# Nanobody mutations against an HI0074 family subunit

The target was the HI0074 family nucleotidyltransferase substrate-binding subunit from Rhodothermus marinus.

Target sequence: MELNRVQERLAVARRAVRTLQAVLQVQPVTDIVRDAAIQRFEYSFETTWKAAQHFLRVFEAIEAASPRQVIRAAFQAGLLDEPEARQALAMLQDRNMTVHTYNEALARTLFARLQDYAALMDRWLQRMETRLNTSFL

Starting nanobody, numbered sequentially along the chain: QVQLQESGGGLVQAGGSLRLSCAASGSTSNIYRMGWYRQAPGKQRELVAVITPRRTFYADSVKGRFTISRDNAKNTVYLQMDSLRPEDTAVYYCNAVDGTLKLESYWGQGTQVTVSS

Predicted structure:
């Protein structure tokens, strides 16, 4: 059932974001904490945009094949407002840099942004969850 | 619940090589990050190299000379140290980190590496 698959993907993404939120509370901030936070951010971003991709296909009839296309379609569908869509594109750029140019300077710069990115993904997931529940009940 | 046993340290001349090993035992199923740190006399412990399923990382001072690798079947991480320099002299510590929310960290007792000129 398509609804059940979308719900399962949203649940996976929600759990991922919760692990990121938890590690961001850990003190003191060490290289171990930063590495864990960045790894959890990478997984949270992957699962969130893939959940959004499935949501858009099933409930908005929008095919989007890349994270960038998904973010733009989420804005058009009202799941993200304009400042949030800009932030999500910045988040995508930071995620891409972790694949290609990862180093200590990037790790420190990215870590400083993760609280805001986690909040963005949390809001994005909540809006999909809400729209899904309203559409079927 | 995780024990780490280092081996392979010793005395070596500058330009030489050593291979460190660290065997993990106990409750290892949740270990996602293993690595090597070092501490020279009078200095703070510093990261040398890390391995996770997604990537490896090296401190700038060792990049190109040191290689970290992992044998998952043996729960063992290795540090191949080539082109050794006197400034590489330190106690080398193995570290393992689990993926739980508390990020529990396990440390070996350390192995001395001494590089003579």
């Amino acid at each position: 059932m398509e609804l059940n698959r979308v719900q399962e993907r949203l649940a996976v993404a929600r759990r991922a974001v919760r692990t990121l939120q938890a590690v961001l509370q850990v003190q003191p901030v060490t290289d171990i904490v930063r590495d864990a936070a960045i790894q959890r951010f990478e997984y949270s971003f992957e699962t969130t945009w893939k959940a959004a991709q499935h949501f858009l296909r099933v409930f908005e009839a929008i095919e989007a094949a890349s994270p960038r296309q998904v973010i733009r379609a989420a804005f058009q569908a009202g799941l993200l407002d304009e400042p949030e869509a800009r932030q999500a594109l910045a988040m995508l750029q930071d995620r891409n840099m972790t694949v290609h140019t990862y180093n200590e300077a990037l790790a420190r710069t990215l870590f400083a942004r993760l609280q805001d990115y986690a909040a963005l993904m949390d809001r994005w997931l909540q809006r999909m969850e809400t729209r899904l529940n309203t559409s079927f009940l | 619940q995780v024990q780490l046993q280092e081996s392979g340290g010793g005395l070596v001349q500058a330009g030489g090589s050593l291979r460190l090993s660290c065997a993990a035992s106990g409750s290892t199923s949740n270990i996602y990050r293993m690595g090597w740190y070092r501490q020279a006399p009078g200095k703070q412990r510093e990261l040398v190299a890390v391995i996770t399923p997604r990537r490896t990382f090296y401190a700038d001072s060792v990049k190109g000379r040191f290689t970290i690798s992992r044998d998952n079947a043996k729960n063992t991480v290795y540090l191949q140290m080539d082109s050794l320099r006197p400034e590489d002299t330190a106690v080398y510590y193995c570290n393992a980190v689990d993926g739980t929310l508390k990020l529990e960290s396990y440390w070996g007792q350390g192995t001395q590496v001494t590089v003579s000129s």

All structures and binding effects described here were computed, and none was measured.

## CDR3 against the target's helices

The starting nanobody served as the reference. The first mutation was V97→S in CDR3, where the valine rested against target I32. It was predicted to destabilize the complex. The serine design could not be placed reliably, so its contacts were unknown, but a small polar group probably made a poor partner for isoleucine.

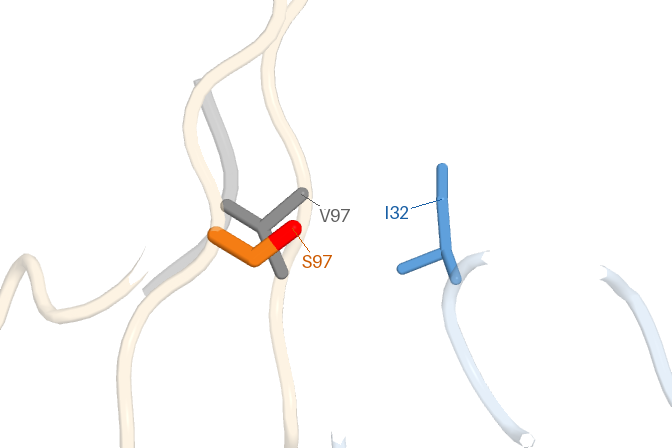
V97→S beside target I32, with the old side chain in gray, the new one in orange and target residues in blue. Throughout, dashed lines are the polar contacts of just the one model drawn; the text counts only contacts that most of the models share.

L101→Y replaced a CDR3 leucine that lay against target T19 and A22. Predicted binding was on par with that of the reference, which was kept. The tyrosine gave up those contacts and only grazed target R40, so the contacts did not explain the tie.

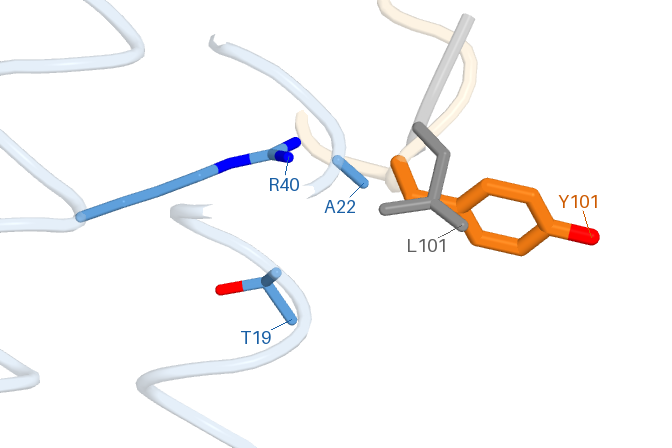
L101→Y with target T19, A22 and R40.

V97→T and S105→G came together in CDR3, where V97 met target I32 and S105 just brushed it. Predicted binding went down, and no dependable pose emerged. Neither mutation was tested alone, although the result fitted the idea that position 97 prefers a nonpolar side chain.

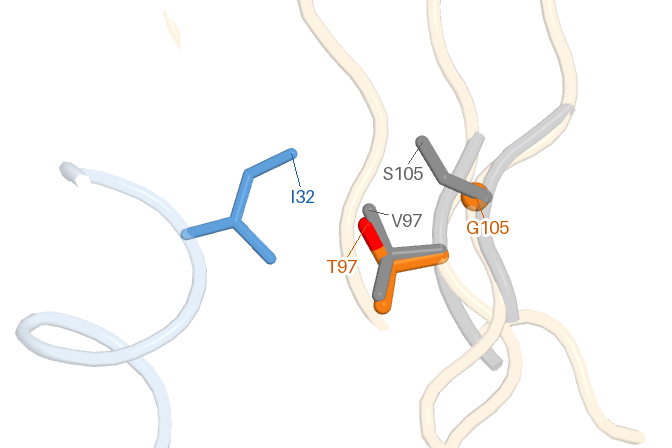
V97→T and S105→G near target I32, overlaid on the reference pose.

## CDR2 and the base of CDR3

R55→K changed a CDR2 arginine that formed a salt bridge with target E42 and leaned on target Y102. Binding was reduced in the prediction, and the design's placement was uncertain. Lysine kept the positive charge, so charge alone was apparently insufficient. Arginine's flat guanidinium group may be better at pairing with a carboxylate while lying against a ring.

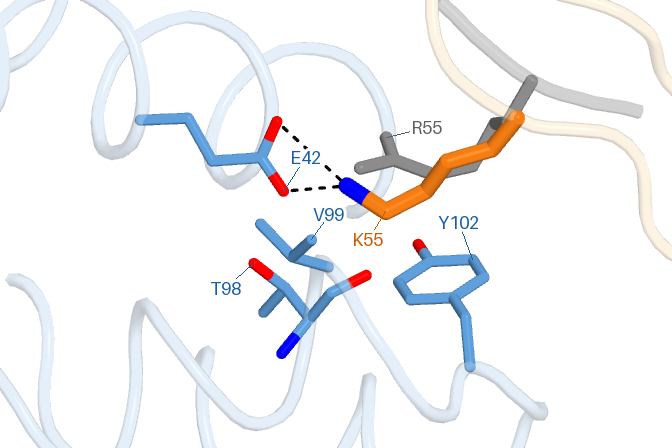
R55→K with target E42, T98, V99 and Y102.

At the base of CDR3, N95 made only glancing contact with target I32. With N95→I, computed binding deteriorated. The model gave no trustworthy pose, and so light an original contact offered little explanation.

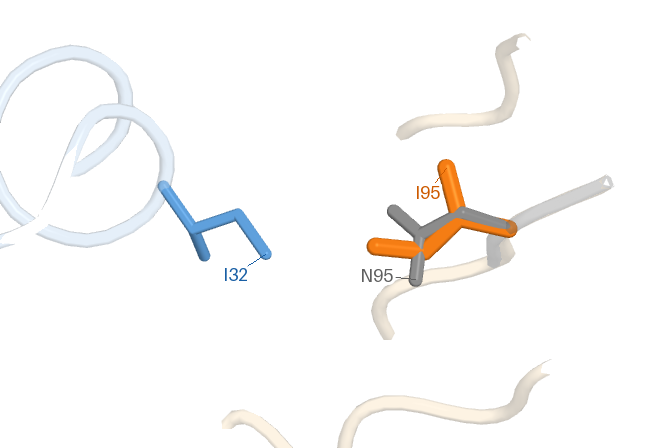
N95→I near target I32, overlaid on the reference pose.

N95→F put an aromatic ring in place of the same asparagine at the edge of target I32. This was predicted to destabilize the complex, again without a reliable pose. Since both hydrophobic replacements lost ground, asparagine's small size or polarity may have helped to shape the loop.

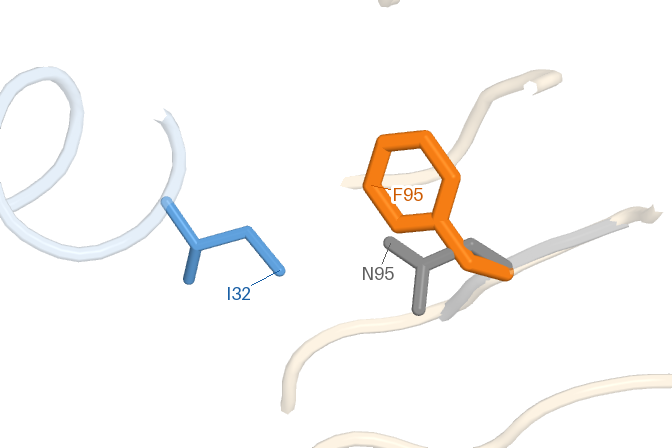
N95→F near target I32, overlaid on the reference pose.

F57→L altered a CDR2 phenylalanine that scarcely reached target E104. Modelled binding was about level with that of the reference, and the mutation was not kept. The leucine settled against target N103, while binder L103 lost its contact with target V33. The gain and the loss may have cancelled out.

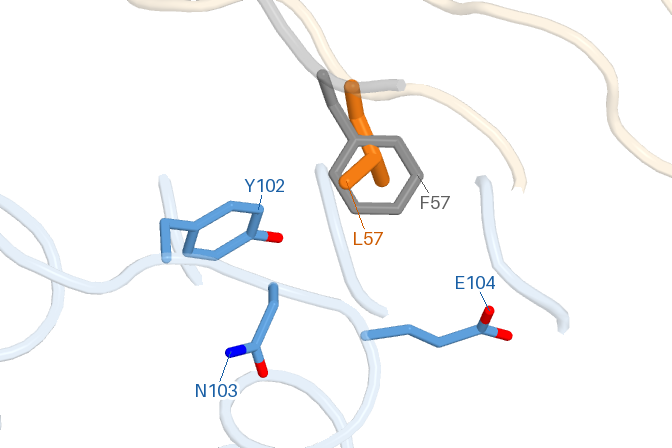
F57→L with target Y102, N103 and E104.

## Around target R40 and E42

G99→R added a side chain to a CDR3 position whose backbone hydrogen-bonded to target R40. Predicted binding went up, and this design became the reference. The arginine only skimmed target Q39 and R40 and no longer made that bond, but binder K102 now lay against target V26. Replacing the flexible glycine may have settled the loop into a more favorable shape.

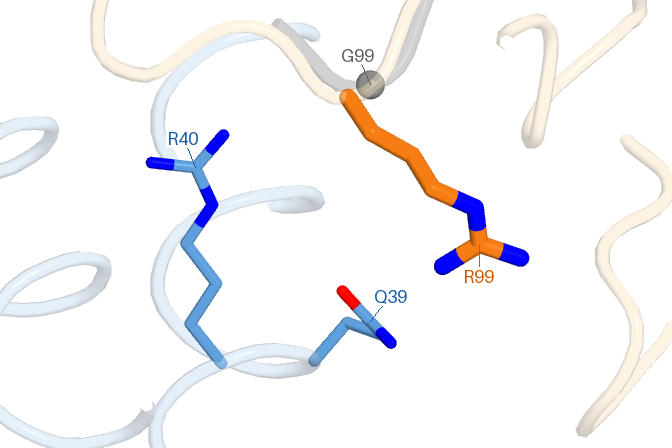
G99→R with target Q39 and R40.

L101→G removed the leucine side chain that touched target T19 and A22. In this reference, L101 also hydrogen-bonded to target R40 through its backbone. Predicted binding was sharply reduced, and no pose could be trusted. Because tyrosine had been tolerated, the position seemed to need some bulk or backbone restraint, without requiring leucine itself.

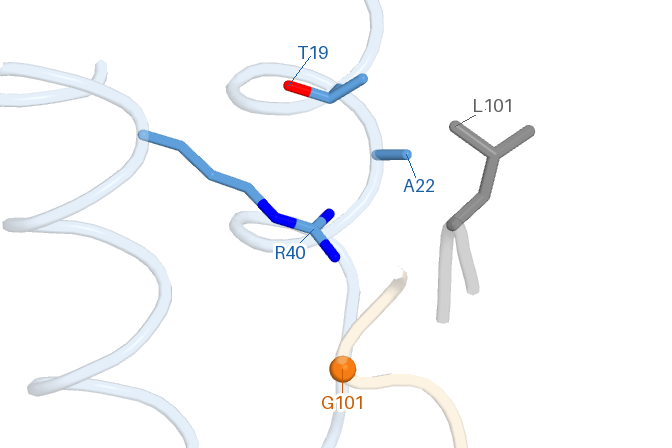
L101→G with target T19, A22 and R40, overlaid on the reference pose.

The next design combined R55→E with L103→H. Binder R55 paired with target E42 and rested on target Y102, while L103 in CDR3 nestled among target V23, V33 and A36. Computed binding deteriorated greatly, and the pose was unresolved. Glutamate would face a like charge at E42, and histidine would bring polarity to a hydrophobic patch. Either or both could have caused the loss.

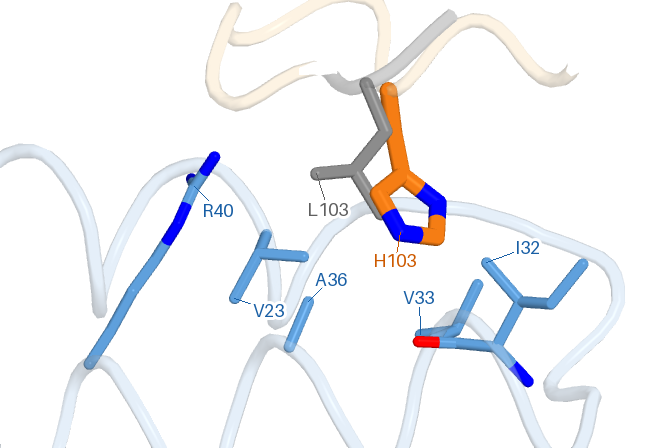
L103→H with target V23, I32, V33, A36 and R40, overlaid on the reference pose.

## The helix face from target D31 to R40

Y32→W enlarged a CDR1 aromatic residue that sat against target Q39. It was predicted to stabilize the complex and was carried into the new reference. The tryptophan kept the Q39 contact and spread over target D35 and A36. Its broader ring probably covered more of the helix, where the small alanine left room.

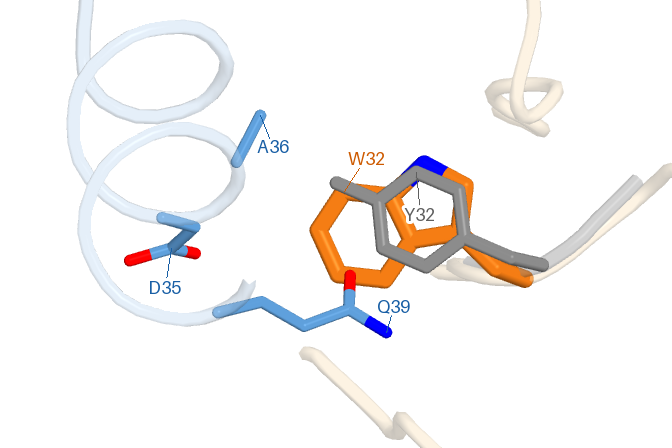
Y32→W with target D35, A36 and Q39.

F57→Y and R99→Y were introduced together. Binder F57 had been only just in reach of target E104, and R99 of target R40. Predicted binding was better than that of the reference, so both mutations were kept.

Y57 hydrogen-bonded to target D35, presumably through its added hydroxyl, and lay against D35 and target Y102. Y99 covered target Q39 and R40 and made a backbone hydrogen bond to R40. Elsewhere, framework L47 gained contact with target D31, binder L101 lost target A22 and its bond to R40, and binder K102 left target V26. Both tyrosines plausibly helped, but their contributions could not be separated.

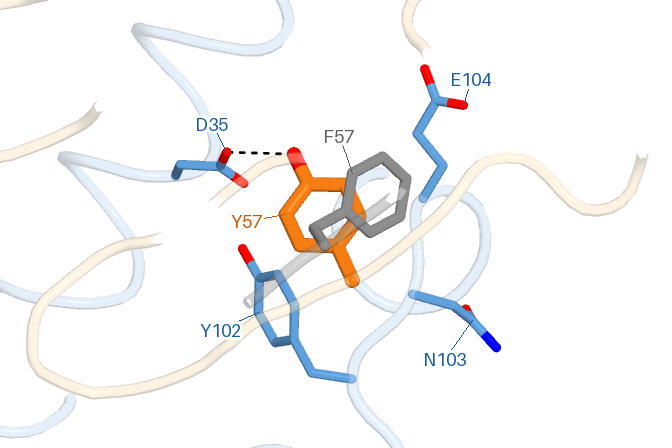
F57→Y with target D35, Y102, N103 and E104.

L103→F replaced the CDR3 leucine that, in this reference, touched target V33 and A36. Computed binding went down, and the leucine stayed. The phenylalanine met target V23, V26 and I32 instead. It still found hydrophobic partners, but its rigid ring may have fitted poorly in the space beside V33 and A36.

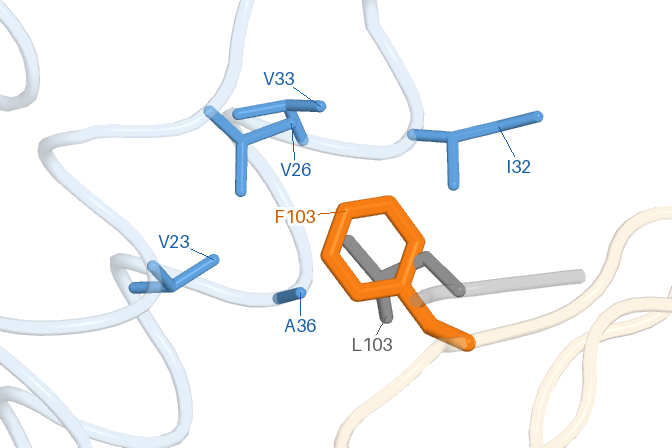
L103→F with target V23, V26, I32, V33 and A36.

Y99→W changed the binder tyrosine that covered target Q39 and R40 and bonded to R40 through its backbone. Binding improved in the prediction, making this design the reference. The tryptophan lacked that hydrogen bond but extended to target A36 while keeping Q39 and R40, and binder L101 regained target A22. Covering the helix with a broad ring seemed to matter more than the bond.

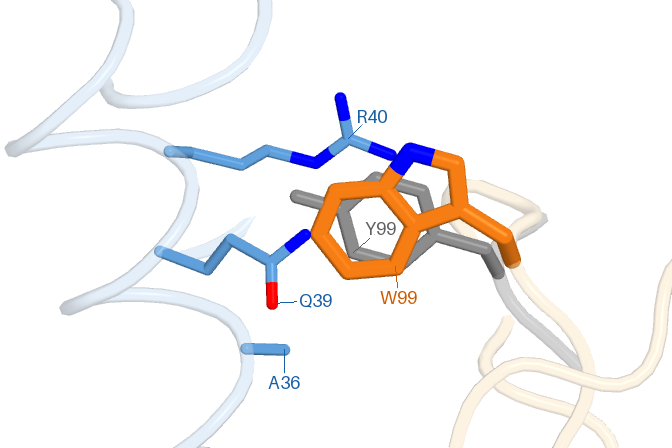
Y99→W with target A36, Q39 and R40.

R33→Y and R55→L formed the next design. R33 in CDR1 made salt bridges with target D31 and D35 and lay along target I32 and D35. R55 paired with target E42, hydrogen-bonded to the backbone of target T98 and leaned on target Y102. Predicted binding deteriorated severely, with no credible pose, and neither mutation was kept. Losing the positive partners of those acidic residues was the likely cause, though the share due to each mutation was unknown.

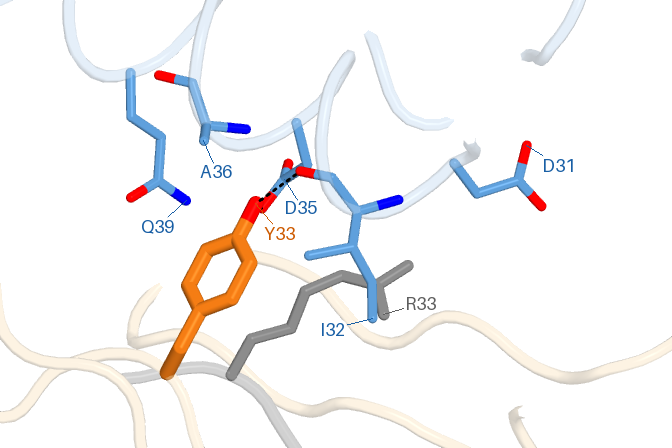
R33→Y with target D31, I32, D35, A36 and Q39.

## What the target wants from a binder

The best design carried Y32→W, F57→Y and G99→W relative to the start. It had a confidently modelled interface and was predicted to bind far better than the starting nanobody.

Final sequence: QVQLQESGGGLVQAGGSLRLSCAASGSTSNIWRMGWYRQAPGKQRELVAVITPRRTYYADSVKGRFTISRDNAKNTVYLQMDSLRPEDTAVYYCNAVDWTLKLESYWGQGTQVTVSS

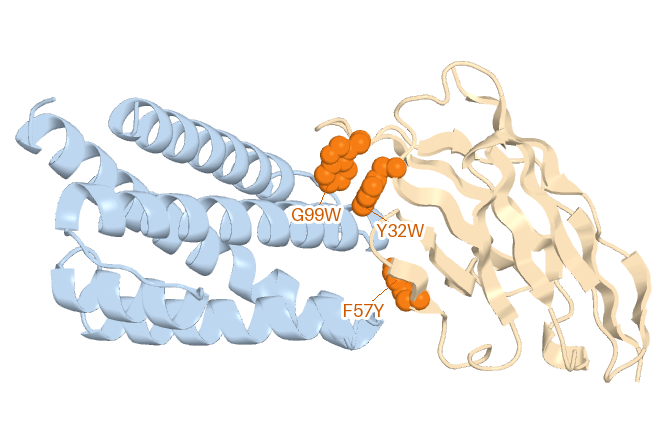
The whole final complex, with the target in pale blue, the binder in pale orange and the side chains that differ from the start as orange spheres.

The predictions favored broad aromatic side chains over the helix face carrying target D35, A36, Q39 and R40. Tryptophan at binder positions 32 and 99 had the clearest support, since each gave a predicted gain as a single mutation.

The target's acidic residues were matched by arginines and hydrogen-bonding tyrosines. Binder R33 paired with target D31 and D35, and binder R54 and R55 with target E42. Binder Y37 bonded to D31, and Y57 to D35. Of these choices, only R55 was tested alone against a close analogue, and lysine did not substitute for it.

The target's hydrophobic surface was suited by aliphatic CDR3 residues: binder V97 against target I32, binder L103 against target I32, V33 and A36, and binder L101 against target T19 and A22, although tyrosine was tolerated at 101. The predictions argued against polar residues at binder position 97, glycine at 101, phenylalanine at 103, large hydrophobic residues at 95, and designs that gave up the arginines facing the target's acids.